Acyl carrier protein, which ferries growing fatty acid chains in bacteria, poses a problem of mixed chemistry. The site here is a largely helical surface where a hydrophobic patch lies among carboxylates, and a binder covering it must compensate for the water those charges lose.

Target sequence: MENQEVFDKVVEILKPFAKNEEALGSISLDTSLQKDLEVNSARLVDIVLEIEDNFDIEVSDDDADQVSTVGDAVKLIVAATA

Starting nanobody sequence: QVQLVESGGGLVQAGGSLRLSCAASGYTSGIENMGWFRQAPGKEREGVAAMIVGRGITLYADSVKGRFTISRDKGKNTVYLQMDSLKPEDTATYYCAAKGYDSRGGEWPHWGQGTQVTVSS

In silico complex, binder last:
Amino acid sequence: MENQEVFDKVVEILKPFAKNEEALGSISLDTSLQKDLEVNSARLVDIVLEIEDNFDIEVSDDDADQVSTVGDAVKLIVAATA
Amino acid sequence: QVQLVESGGGLVQAGGSLRLSCAASGYTSGIENMGWFRQAPGKEREGVAAMIVGRGITLYADSVKGRFTISRDKGKNTVYLQMDSLKPEDTATYYCAAKGYDSRGGEWPHWGQGTQVTVSS
């Protein structure tokens, strides 16, 4: 998939879980899920499951461990859908 | 109904370790996710660690990553939280929680009674 298309979908997946509306409004590839968007770590399971459903991929534990920013998620998805 | 029972809390010196256990019983085949939350007095309850149990995917709060490890004994429907390098700020009541396939995307519906962890400096 195209990087921009992936980014746009990731942003939509993150919206219900992000507590920091200001950071969501200025979201970029460098935006941290927990630090910037203030996503509760317990909601990370929901985000993983939404990513798998939306992109029809399987996320491994190693993959999940490496994701801290929006850019990390986009990179993972682009690689898995190539 | 799912029942969750935590154990393993206690008083420990800073730098020490504790291992929490959460035994799940009842209708456990519908469980998709299990996790640990904590709440200190006067603070909001926060997620600490969670697992997508059928997949073995583990996820952590940034504040505990590298110090805490969630794991599962699949045969016993028991999850554990190994807590190493404990700090006074880890002091809280720790709760086990479970979420089924029917609650995906929503709030966590099943909770244990909680076990107290106190880390003295």
């Amino acid at each position: 998939m195209e990087n921009q298309e992936v980014f746009d979908k990731v942003v939509e997946i993150l919206k219900p879980f992000a507590k920091n509306e200001e950071a969501l409004g200025s979201i970029s590839l460098d935006t941290s899920l927990q630090k910037d968007l203030e996503v509760n770590s317990a909601r990370l399971v929901d985000i993983v499951l939404e990513i798998e459903d939306n992109f029809d991929i399987e996320v491994s534990d190693d993959d999940a461990d490496q994701v801290s920013t929006v850019g990390d998620a986009v990179k993972l998805i682009v690689a898995a859908t190539a | 109904q799912v029942q969750l029972v935590e154990s393993g809390g206690g008083l420990v010196q800073a730098g020490g370790s504790l291992r929490l256990s959460c035994a799940a019983s009842g209708y456990t085949s519908g469980i998709e996710n299990m996790g640990w939350f904590r709440q200190a007095p006067g603070k909001e309850r926060e997620g600490v660690a969670a697992m997508i149990v059928g997949r073995g995917i583990t996820l952590y709060a940034d504040s505990v990553k590298g110090r805490f490890t969630i794991s599962r004994d699949k045969g016993k429907n028991t999850v554990y939280l190994q807590m190493d390098s404990l700090k006074p700020e880890d002091t809280a009541t720790y709760y086990c929680a479970a979420k089924g396939y029917d609650s995906r995307g929503g709030e966590w519906p099943h909770w244990g009674q909680g076990t107290q962890v106190t880390v003295s400096s």

All structures and outcomes here are computed predictions, with no experimental measurement behind them. Numbering is sequential along each chain and follows no antibody scheme.

At the start, binder N33, I52 and L59 together cover the target's L44, V45, V48 and L49, while binder F37 and W108 rest on target A42. Binder R55, K65, K99 and R104 form salt bridges with target E52, D65, D46 and D53, respectively. Each trial modifies the running best, initially this design, and is compared with it.

## Trial 1: positions 57 and 106

The binder swaps I57->V/G106->A come out behind in the prediction. The shorter V57 settles against target D61, A106 only grazes target R43, and binder L59 loses its packing on target V48. That lost hydrophobic contact may be the cost, though neither swap is isolated.

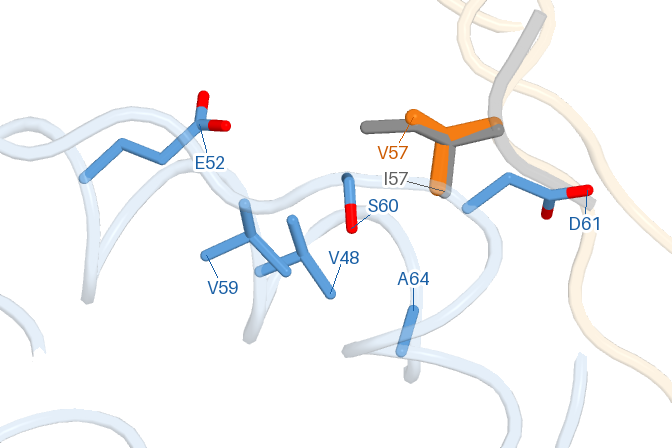
I57->V near target V48, V59 and D61, with the old side chain gray, the new one orange and target residues blue. These views use one predicted model apiece and draw its polar contacts as dashes; the text follows the consensus of the predictions, so the two can differ.

## Trial 2: positions 50 and 59

A50->F/L59->W is predicted to impair binding severely. Binder L59 lies against target L44, V45 and V48, and A50 brushes target V45, but the variant cannot be placed reliably. The aromatic rings may together be too bulky for this space.

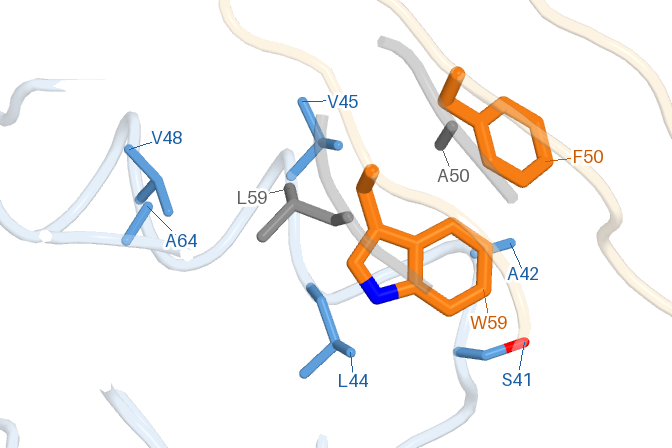
A50->F/L59->W with target A42, L44, V45 and V48.

## Trial 3: positions 106 and 108

With G106->T/W108->I in CDR3, the design comes out far behind in the prediction. No dependable complex emerges. Removing the broad indole that covers target A42 is a plausible cause, but the branched threonine could also contribute.

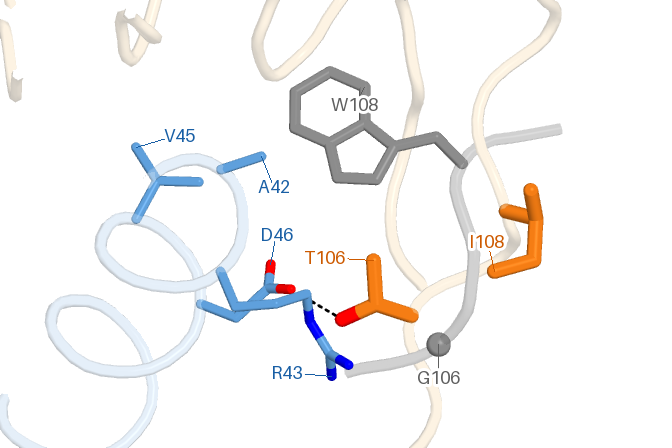
G106->T/W108->I beside target A42, R43, V45 and D46.

## Trial 4: positions 50 and 52

The prediction puts A50->I/I52->V far behind. I50 gains packing on target A42 and V45, but V52 merely skims V45, where isoleucine spans target V45, V48 and L49. Binder K65 also releases target D65, and binder W108 leaves target A42. The new packing apparently cannot repay these losses.

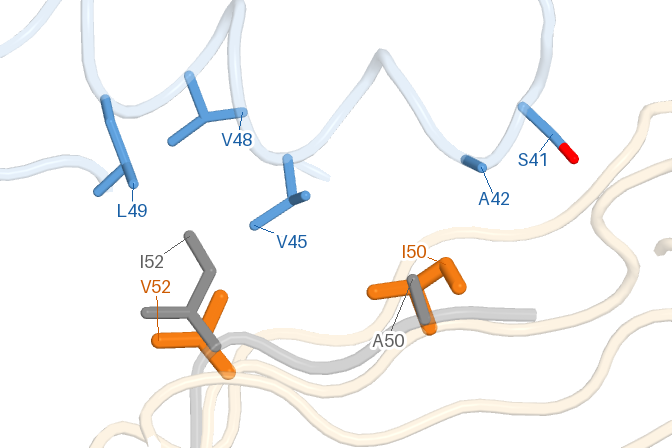
A50->I/I52->V with target A42, V45, V48 and L49.

## Trial 5: position 58

T58->F is predicted to impair binding. Threonine hydrogen-bonds to target D61 through both backbone and side chain, whereas phenylalanine finds no lasting contact. Nearby binder residues gain some packing, but L59 loses target V48. A nonpolar ring seems a poor replacement for a carboxylate's hydrogen-bond donor.

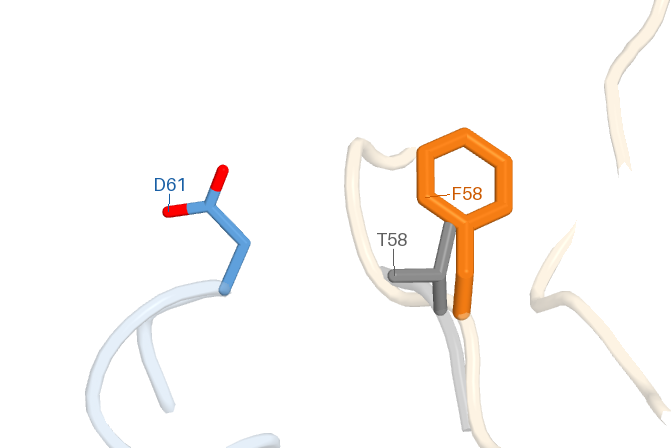
T58->F beside target D61.

## Trial 6: position 106

G106->N leaves predicted binding essentially unchanged, and the swap is not kept. Like glycine, asparagine only brushes target R43 and D46. Binder E107 gains a salt bridge to target R43 and binder W108 a hydrogen bond to the target's A42 backbone, without evident net benefit.

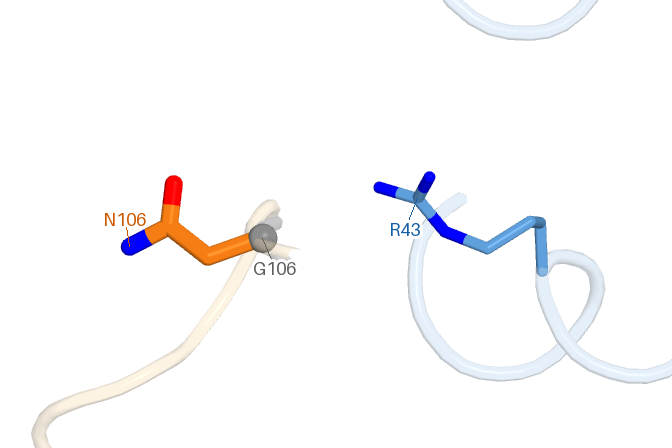
G106->N near target R43.

## Trial 7: positions 51 and 52

M51->I/I52->Y comes out far behind in the prediction. The variant has no trustworthy placement. Binder M51 hardly meets the target, while I52 sits on the hydrophobic patch, so the larger, more polar tyrosine is the likelier cause, although the pair is not separated.

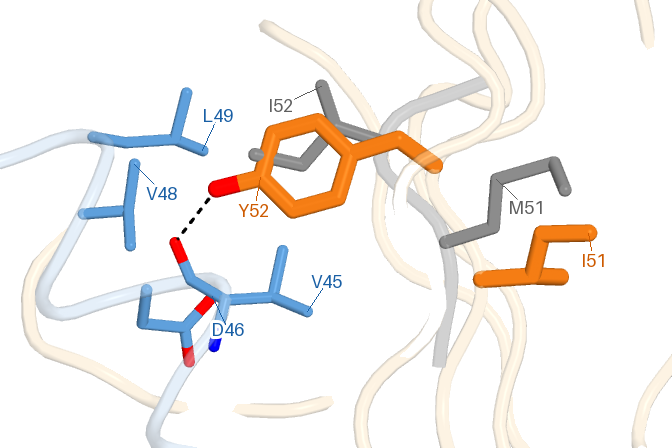
M51->I/I52->Y with target V45, D46, V48 and L49.

## Trial 8: positions 55 and 107

R55->K/E107->P is predicted to improve binding and becomes the running best. Lysine gives up arginine's hydrogen bond to the target's V59 backbone, but keeps the salt bridge to target E52 and packs along target L49 and E52. Binder I57 now rests on target V59. P107 makes no steady contact, where glutamate grazed target R43.

Lysine may suit this border between nonpolar and acidic surface, and proline may help by removing a negative charge or stiffening CDR3. Neither swap can be credited alone.

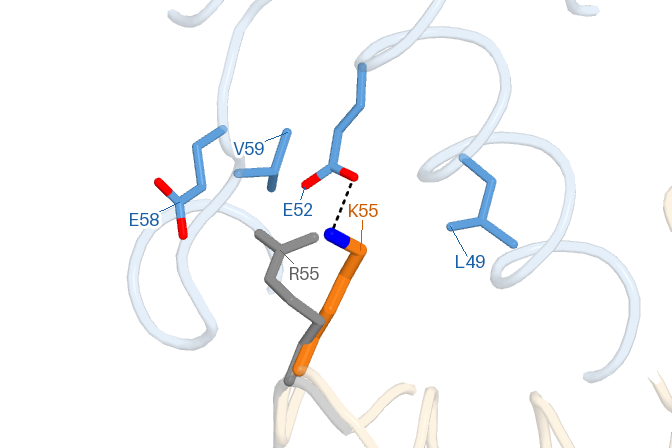
R55->K with target L49, E52, E58 and V59.

## Trial 9: positions 50 and 56

A50->V/G56->Y comes out about level in the prediction and is not carried forward. V50 adds packing on target A42 and V45, while Y56, like glycine, scarcely reaches target D61. Binder I57 loses target V59, perhaps cancelling the gain.

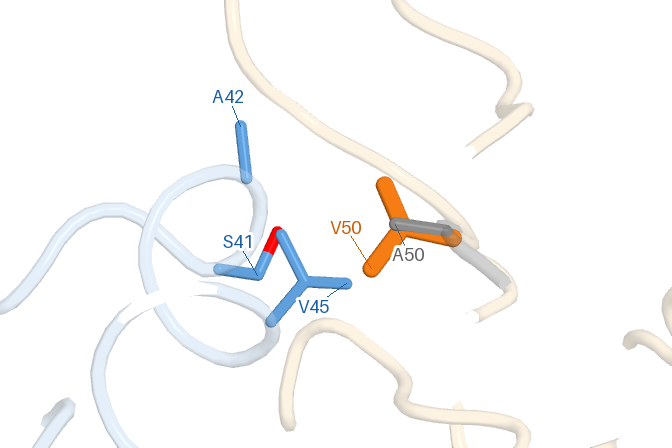
A50->V beside target S41, A42 and V45.

## Trial 10: position 105

Predicted binding is greatly impaired by G105->D. The glycine backbone hydrogen-bonds to target R43 and D46; aspartate loses those bonds and lies against target P16 and F17 instead. Binder I57 and L59 also lose packing, despite new contacts elsewhere. A side chain here probably displaces the loop, and repulsion from target D46 may add to the cost.

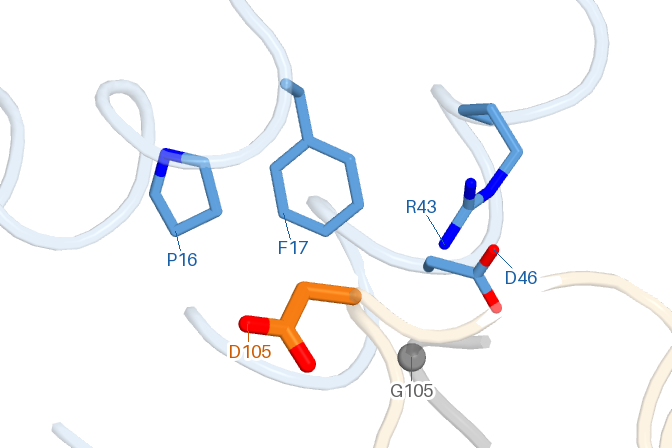
G105->D with target P16, F17, R43 and D46.

## Trial 11: positions 59 and 105

L59->I/G105->L falls far behind in the prediction. Binder I59 keeps target L44 and V45 but misses V48. L105, like aspartate, trades glycine's backbone bonds for contact with target P16 and F17. The same shift with a neutral residue suggests a problem of shape at this position, though both swaps may contribute.

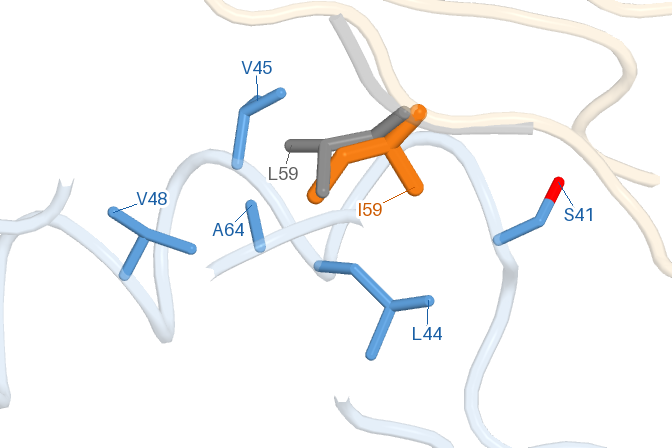
L59->I with target L44, V45 and V48.

## Trial 12: positions 59 and 99

L59->P/K99->N is predicted to impair binding sharply. Proline no longer reaches target V48, and the adjacent binder T58 loses its backbone bond to target D61. N99 avoids lysine's closeness to the positive target R43, but reduces the salt bridge with target D46 to a hydrogen bond. Poorer packing and lost charge pairing may both matter.

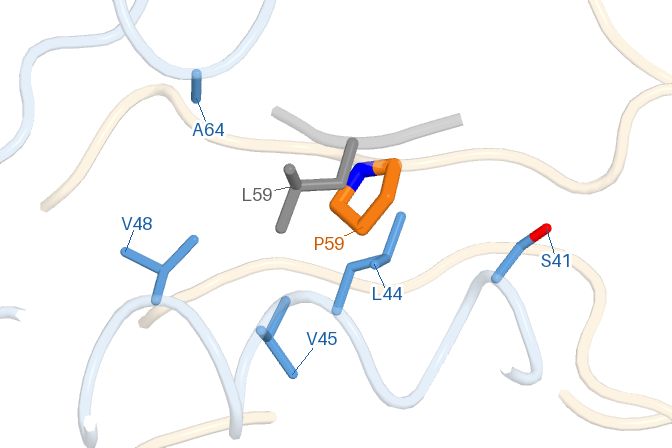
L59->P near target S41, L44, V45 and V48.

## Trial 13: position 58

T58->R comes out ahead in the prediction, joining K55 and P107 in the running best. The backbone hydrogen bond to target D61 remains, while the side-chain hydrogen bond becomes a salt bridge. With no other contact changing, the positive charge facing this carboxylate is the likely source of the gain.

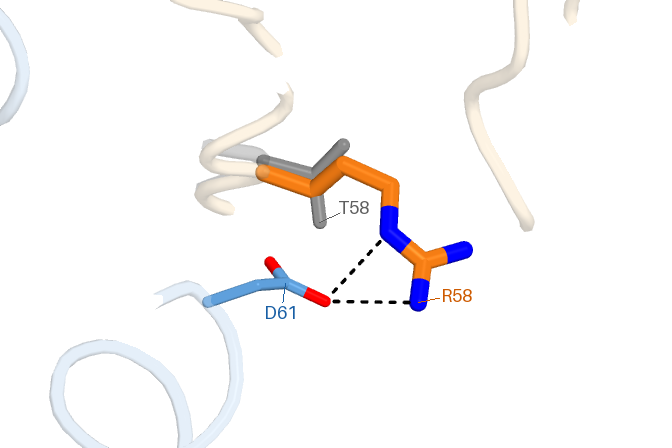
T58->R beside target D61.

## Trial 14: position 106

The prediction places G106->E far behind. Glutamate touches target R43 and D46 as lightly as glycine does, so the contacts do not explain the result. Since neutral asparagine is tolerated in trial 6, negative charge near an acidic surface is a possible reason.

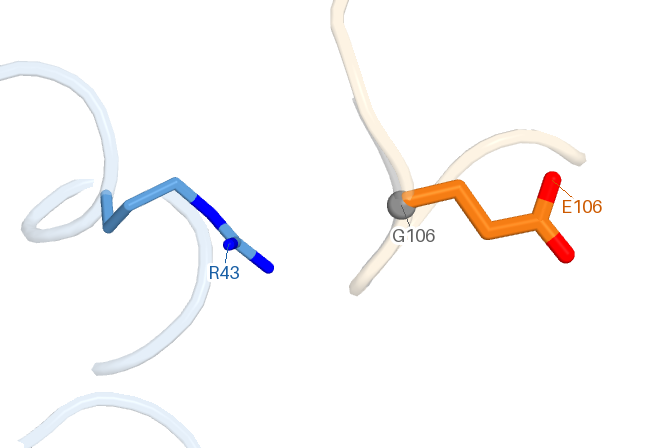
G106->E near target R43.

## Trial 15: position 57

I57->S is predicted to impair binding greatly. Isoleucine rests on target V59 in the running best, and with serine the binder's placement becomes uncertain. Nonpolar bulk here may support both that contact and the shape of CDR2.

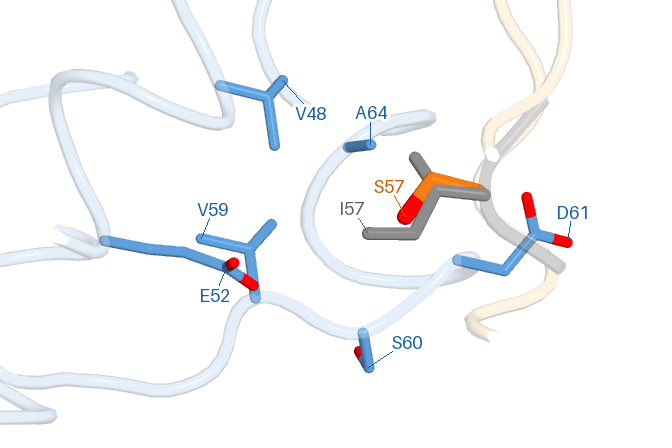
I57->S, laid onto the earlier design's pose, with target V48, V59 and D61.

## Trial 16: position 59

With L59->S, the design comes out far behind in the prediction. Serine keeps target L44 and hydrogen-bonds to the target's S41 backbone, but gives up target V45 and V48. Binder I57, G105 and W108 also lose contacts, while N33 and A50 gain some. A polar bond appears unable to replace leucine's hydrophobic coverage.

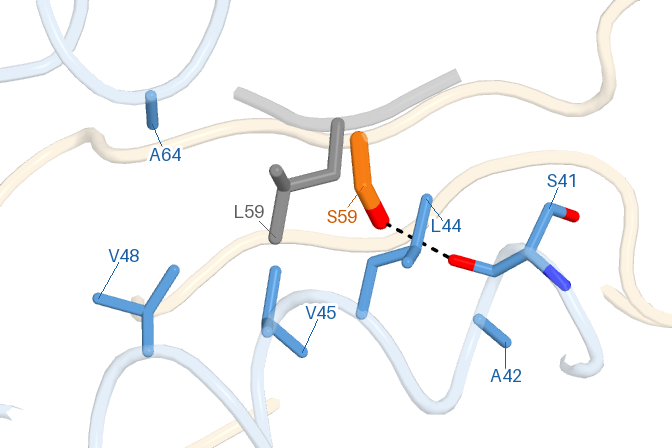
L59->S with target S41, L44, V45 and V48.

## Trial 17: positions 50 and 56

A50->R/G56->H is predicted to impair binding heavily. The original small residues lightly touch target V45 and D61, respectively, and the variant yields no reliable complex. Arginine may force bulk and charge against the hydrophobic patch, though histidine's share is unknown.

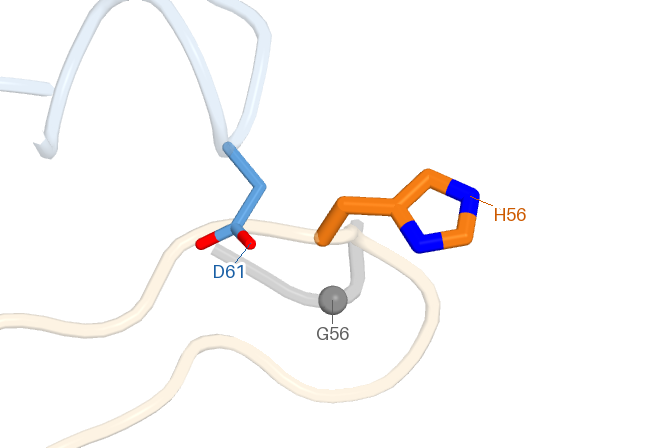
G56->H, laid onto the earlier design's pose, beside target D61.

## The resulting design

The overall best is the design from trial 13, carrying R55->K/T58->R/E107->P. It comes out far ahead of the start in the prediction, with a confidently modelled interface.

Final sequence: QVQLVESGGGLVQAGGSLRLSCAASGYTSGIENMGWFRQAPGKEREGVAAMIVGKGIRLYADSVKGRFTISRDKGKNTVYLQMDSLKPEDTATYYCAAKGYDSRGGPWPHWGQGTQVTVSS

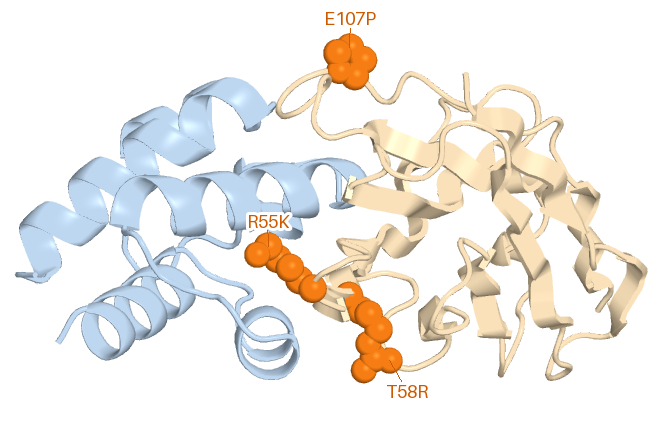
The final complex, with the target pale blue, the binder pale orange and side chains that differ from the start as orange spheres.

## What this target wants

The predictions favor an aliphatic center: binder I52 and L59 over target L44, V45, V48 and L49, with binder I57 on target V59. Around it they favor positive side chains, with binder K55, R58, K65, K99 and R104 facing target E52, D61, D65, D46 and D53, respectively. Of these charges, only R58 is tested alone. Glycine is preferred at binder position 105, where the backbone meets target R43 and D46. Binder F37, G47, Y60 and D62 supply framework contacts that remain untested.

The predictions disfavor serine at binder positions 57 and 59, phenylalanine at 58, and acidic residues at 105 or 106. Paired swaps also caution, less conclusively, against large residues at binder position 50 and against replacing I52 or W108. Extra packing is not favored when it comes at the expense of the existing hydrophobic fit or its polar anchors.